Interviewer: The target is a PBS lyase HEAT-like repeat protein from Methanomicrobiales: MSSLELESALADLRSTNKEVRAHASASLSGMGKTAVPPLLTLLNDTNWVIRYRAAEALGAIGDVQVVESLIALTTDEKDHVRYMAAKSLGKMQDPRIPPILIGLLTDDHPYTRRIAAEGLARSGSDLAKTPLMQALEQEPDPDVKNAIRTALSQIMS

The starting design is a 93-residue minibinder: GAAERAARFKRQKAILIRIIKILLRLYLAVYNSENKDPRALHRIAQLMLRALQALNAVRRAEKADRYPGGRPADPDKEWQEAVDNQDDGDEGD

Structure prediction before any mutation:
Amino acid sequence: MSSLELESALADLRSTNKEVRAHASASLSGMGKTAVPPLLTLLNDTNWVIRYRAAEALGAIGDVQVVESLIALTTDEKDHVRYMAAKSLGKMQDPRIPPILIGLLTDDHPYTRRIAAEGLARSGSDLAKTPLMQALEQEPDPDVKNAIRTALSQIMS
Amino acid sequence: GAAERAARFKRQKAILIRIIKILLRLYLAVYNSENKDPRALHRIAQLMLRALQALNAVRRAEKADRYPGGRPADPDKEWQEAVDNQDDGDEGD
Repeated sequence: MSSLELESALADLRSTNKEVRAHASASLSGMGKTAVPPLLTLLNDTNWVIRYRAAEALGAIGDVQVVESLIALTTDEKDHVRYMAAKSLGKMQDPRIPPILIGLLTDDHPYTRRIAAEGLARSGSDLAKTPLMQALEQEPDPDVKNAIRTALSQIMS
Repeated sequence: GAAERAARFKRQKAILIRIIKILLRLYLAVYNSENKDPRALHRIAQLMLRALQALNAVRRAEKADRYPGGRPADPDKEWQEAVDNQDDGDEGD
């Protein structure tokens, strides 16, 4: 895998064309561990769309070394970035992830609450049972309620 | 006024984010130690949960102050437009 291909894909994440950005993200995820160091740097970019795309690519790579950085990203000021961090973490298995996703069940955006519930379903962690039941009682959004019910069904089965 | 309230929300969020970052560093330090003391990890996770809940409560209060009559017509459209307007981007699932 050439450094030119890596540099080109990193530059394409900044394209104004959404298909070019999506292709770049897929390319970077396909490069695996080689792309991890520059993607970790992009998590600090001033442009939240770049942070969002870097989080997506890192989640697709799925290397356990990125878990700490994605967890830190769950406190990002931008709700889209928190959502993508949670989505990416939810694709991974690591004992640090369930407590973070439990905290995101109270995020102010319904997409982040939904993706956190979906990630907890995949983890199967018993730690999530009581928090999910409590979140269901207080949740106003029907799509999020459905995701919480599904997560409880999977964890309790 | 509105500017003073916005500044207060910003300060509140900044303080809570700093606390969460400190707790995350502590959690990871304990997790990466030889002991991985499970009681310490559980306690730190509970503190992170409380701090995240407080941060989300501040964000909700900020939205209620900004939109006292309710939200704009379509928050899903607002989400998509934010991605599109920044870089003509496509949102993830």

Where do they meet?

Designer: Binder helix 1 lies against target I71, E77 and R96, helix 2 follows the target from P99 to D108, and helix 3 meets an aromatic patch that includes target W48, H80 and Y111. All structures and binding effects here are computed estimates, presumably reasonable but not measured.

Interviewer: What does D88W do? The binder's loop aspartate has no stable target contact.

Designer: Predicted binding is unchanged, so D88 stays. Despite its size, the tryptophan finds no lasting partner either.

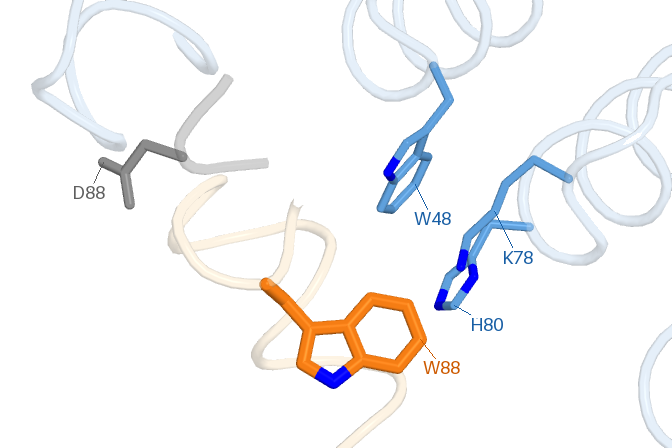
D88W near target W48, K78 and H80, with the old side chain gray, the new one orange and target residues blue. In every panel, a dashed line is a polar contact in that particular model; the text follows the consensus of the predictions, so the two can differ.

Interviewer: And L49I, in helix 2, where leucine rests against target I102?

Designer: Predicted binding is greatly improved, making this the best design so far. Isoleucine touches both P99 and I102 on the target, and the binder shifts, bringing its M48 onto target P99 and rearranging helix 1 contacts. Branching nearer the backbone may seat the helix better.

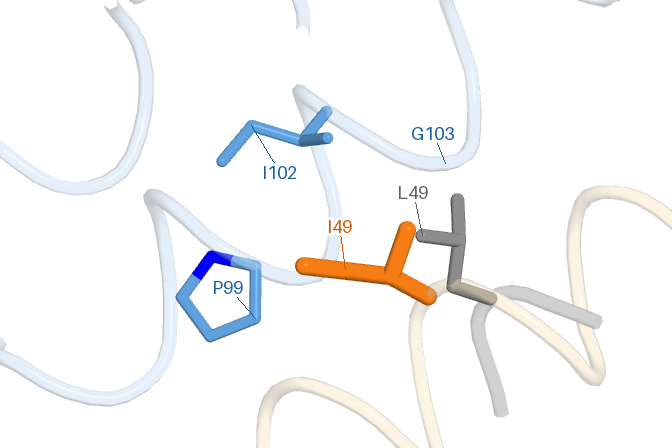
L49I with target P99, I102 and G103.

Interviewer: Binder loop residue R71 forms a salt bridge with target D108. What about R71M?

Designer: The variant performs about the same in silico, and R71 stays. Methionine makes no steady contact, which suggests the bridge contributes little.

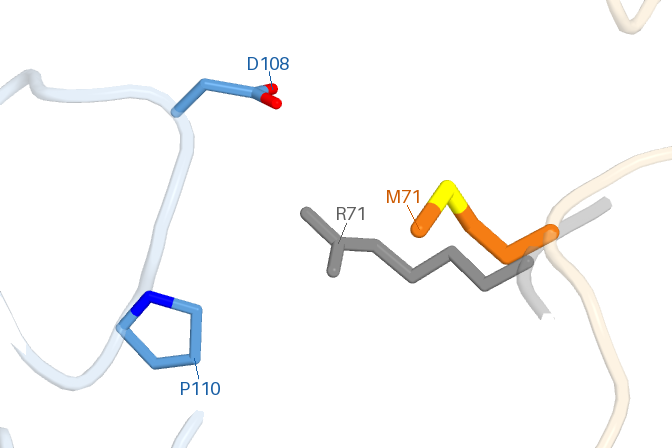
R71M with target D108 and P110.

Interviewer: A82S changes a helix 3 alanine that touches target W48.

Designer: The modelled interface is no better or worse, so alanine remains. Serine hydrogen-bonds to target H80 instead, apparently an even trade.

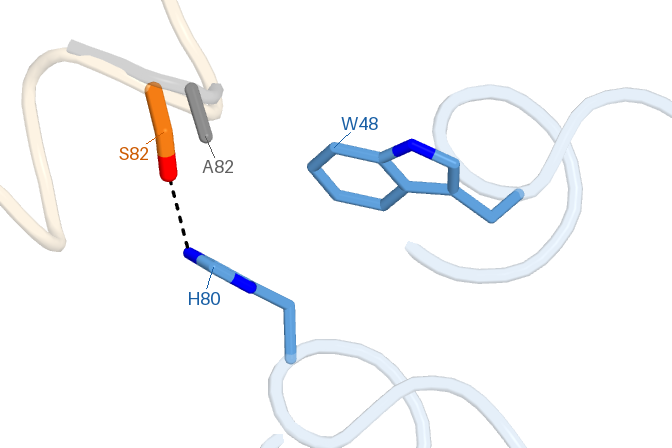
A82S with target W48 and H80.

Interviewer: And D87Q, at a loop position that only grazes target T16 and R21?

Designer: Predicted binding is essentially unchanged, and D87 stays. Glutamine just brushes target V49, probably too lightly to matter.

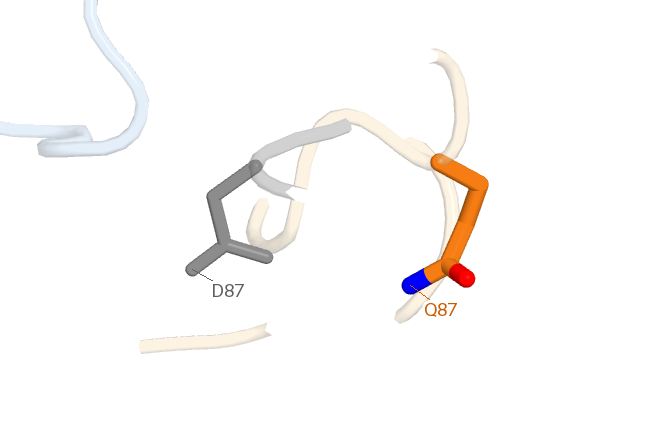
D87Q, with no target residue near enough to draw.

Interviewer: R59, in binder helix 2, hydrogen-bonds to the target backbone at T75 and D76, pairs with target E77 and lies against the like-charged R82. What happens with R59E?

Designer: The modelled interaction gets much weaker, so arginine stays. The variant has no reliable pose from which to read contacts. Glutamate could attract target R82, but it cannot donate those hydrogen bonds and would probably repel E77.

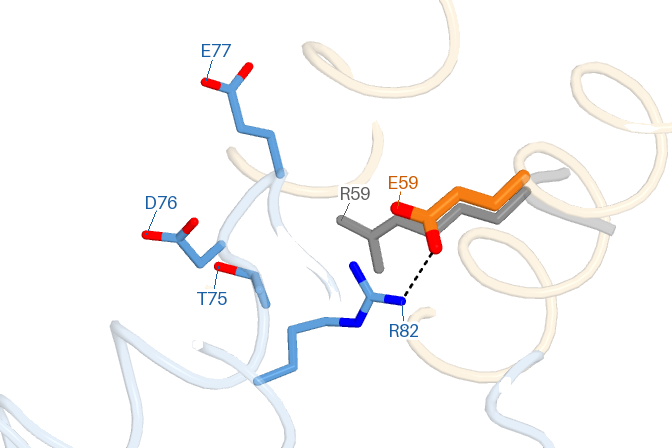
R59E with target T75, D76, E77 and R82.

Interviewer: The binder's own D76, in helix 3, hardly reaches target Y111. How does D76W fare?

Designer: It outperforms the best design so far in silico and is carried forward. Tryptophan packs against target Y83 and Y111, with a backbone hydrogen bond to the latter, while binder A73 and D74 gain contacts nearby. The broad ring likely suits this aromatic surface.

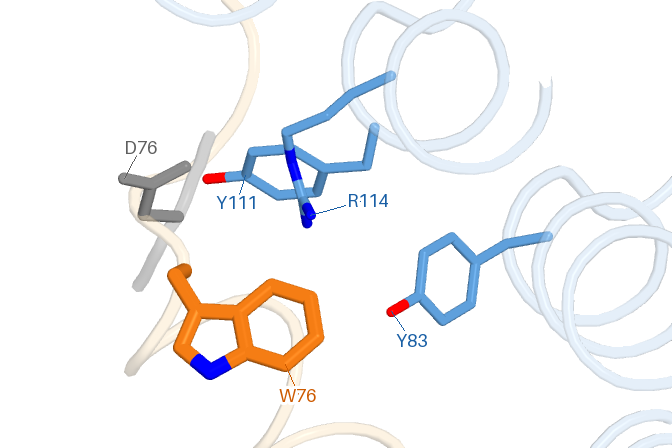
D76W with target Y83, Y111 and R114.

Interviewer: What about I49F, where isoleucine now sits on target P99 and I102?

Designer: Predicted binding is reduced, and isoleucine stays. Phenylalanine touches target I102, G103 and T106 but leaves P99, and binder N56 switches its backbone partner from target G103 to T106. The ring may be too bulky to preserve the fit.

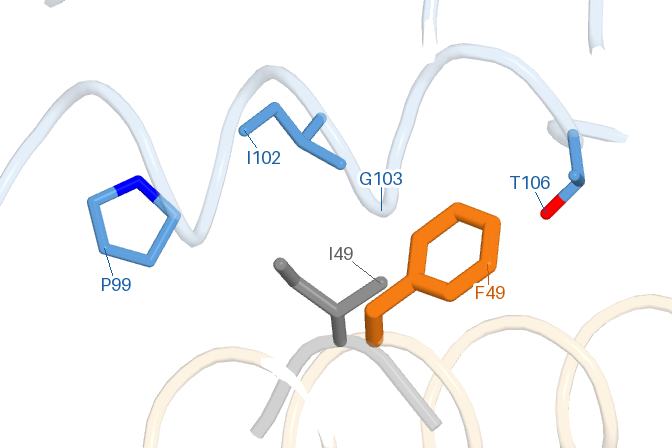
I49F with target P99, I102, G103 and T106.

Interviewer: And W76K, replacing the tryptophan on target Y83 and Y111?

Designer: The two are about level in silico, so tryptophan is retained. Lysine lies along target P110 and Y111 and forms salt bridges with D141 and D143. Charge pairing seems to compensate for the lost ring.

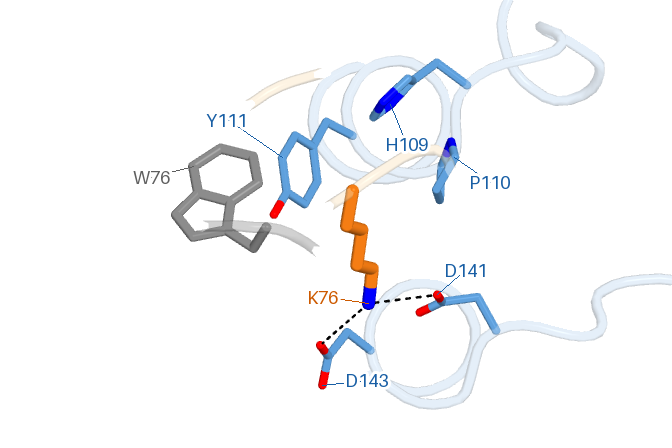
W76K with target H109, P110, Y111, D141 and D143.

Interviewer: Y27, in binder helix 1, packs against target P95 and R96 and hydrogen-bonds to the P95 backbone. What does Y27V do?

Designer: The modelled interface deteriorates, so tyrosine stays. Valine keeps target R96 but loses both interactions with P95, presumably for want of reach and a hydroxyl.

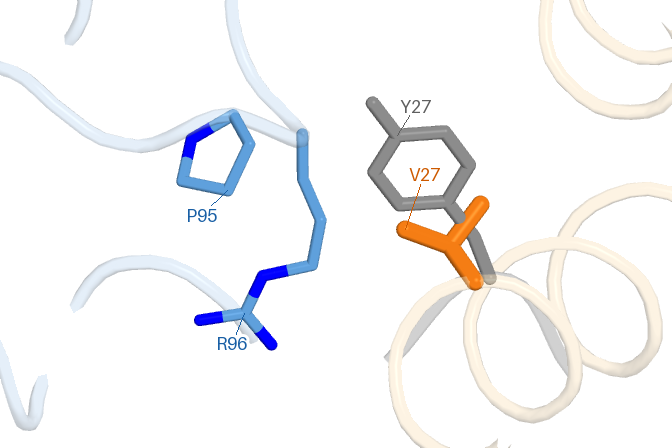
Y27V with target P95 and R96.

Interviewer: L52V shortens a helix 2 leucine that touches target I100 and G103.

Designer: The modelled interaction gets stronger, and V52 joins I49 and W76. Valine touches only target G103, and binder L28 loses target R96, so the contacts don't explain the gain.

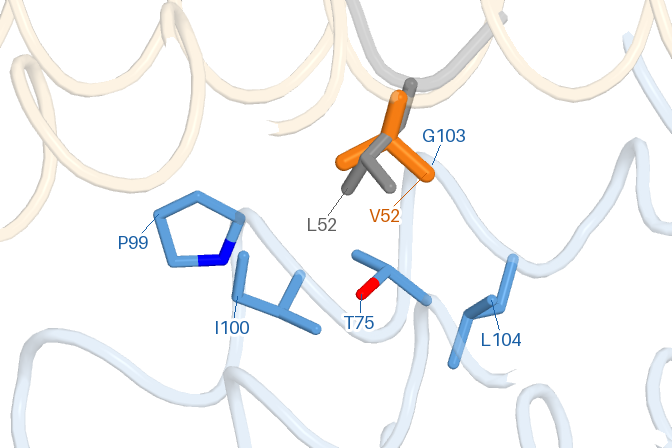
L52V with target T75, P99, I100, G103 and L104.

Interviewer: How about Q86F, where the loop glutamine rests on target W48 and V49?

Designer: It underperforms in silico and is dropped. Phenylalanine keeps target V49 but exchanges W48 for packing and a backbone hydrogen bond with R21. That may be a poorer place for the loop to settle.

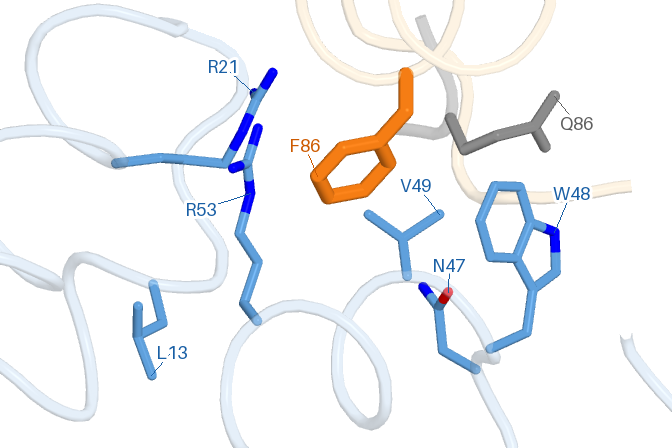
Q86F with target R21, W48, V49 and their neighbours.

Interviewer: N56, in binder helix 2, hydrogen-bonds to target T106 and the G103 backbone, and packs against T106 and D107. What happens with N56W?

Designer: Predicted binding is sharply reduced, so asparagine stays. Tryptophan touches target R82, L104, D107 and D108 but makes neither hydrogen bond, and binder R59 and R60 lose packing. It probably crowds a polar site.

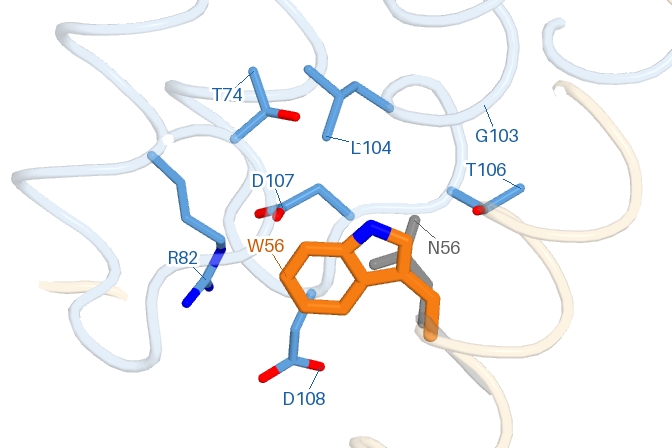
N56W amid target R82, G103, L104, T106, D107 and D108.

Interviewer: And N56H, a smaller ring in place of that same asparagine?

Designer: The modelled interface deteriorates, though less severely, and N56 remains. Histidine contacts target L104 and D107, again without the hydrogen bonds. Polarity alone seems insufficient without the amide's geometry.

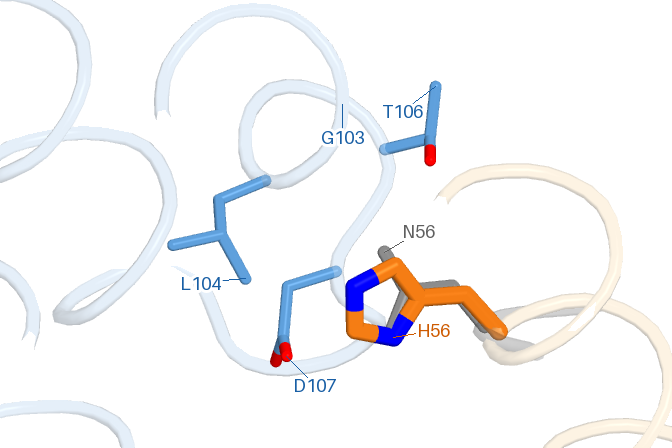
N56H with target G103, L104, T106 and D107.

Interviewer: Q46S changes a helix 2 glutamine that skims target L127.

Designer: Predicted binding is reduced, so glutamine is kept. Serine has no stable target contact, but losing so faint a touch hardly explains the result.

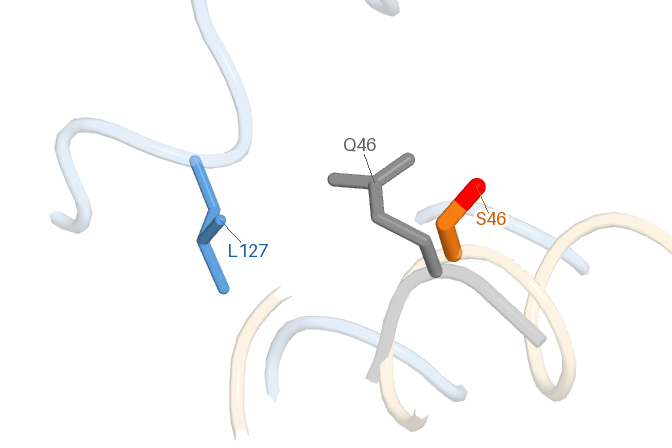
Q46S with target L127.

Interviewer: What about L24V, in helix 1, where leucine meets target E68, I71 and R96?

Designer: The modelled interface improves, and the substitution is kept. Valine touches only target I71, while binder L28 and M48 pick up target R96 and binder K63 forms a salt bridge with target D108. A shorter side chain may let its neighbours settle closer.

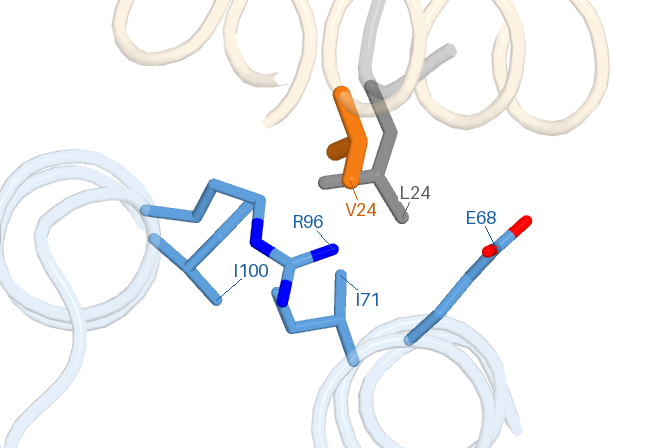
L24V with target E68, I71, R96 and I100.

Interviewer: Which design ranks highest overall?

Designer: L24V/L49I/L52V/D76W, which far outperforms the start in silico and has a confidently predicted interface: GAAERAARFKRQKAILIRIIKILVRLYLAVYNSENKDPRALHRIAQLMIRAVQALNAVRRAEKADRYPGGRPADPWKEWQEAVDNQDDGDEGD

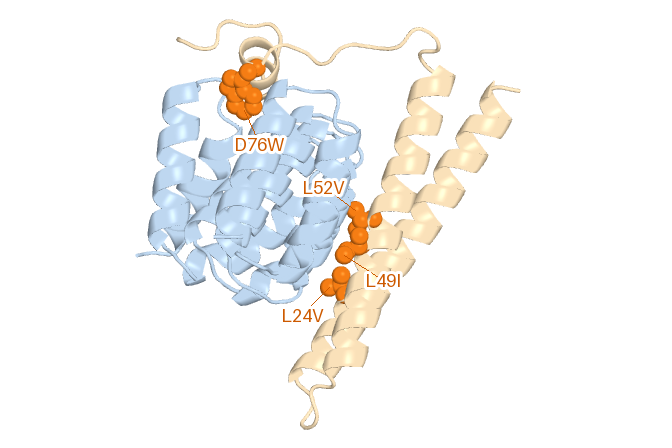
The final complex, with the target pale blue, the binder pale orange and the substituted side chains as orange spheres.

Interviewer: So what does this target want from a binder?

Designer: The predictions favor compact, branched hydrophobic side chains at binder positions 24, 49 and 52: valine against target I71, isoleucine across P99 and I102, and valine over G103 and L104. Leucine does less well at each, as does phenylalanine at 49. Smaller is not always better, though, since binder position 27 prefers tyrosine to valine beside target P95.

They also favor precise polar contacts, with binder N56 hydrogen-bonding to target G103 and T106, and binder R59 to the target backbone at T75 and D76. Rings at 56 and glutamate at 59 are best avoided.

On the aromatic patch, binder W79 and V83 make broad contact, although no variant tests them. Binder position 76 favors a long side chain reaching target Y111, with tryptophan and lysine about equal. At the binder's edges, the substitutions at 71, 82, 87 and 88 make little predicted difference, while the predictions favor glutamine over serine at 46 and over phenylalanine at 86.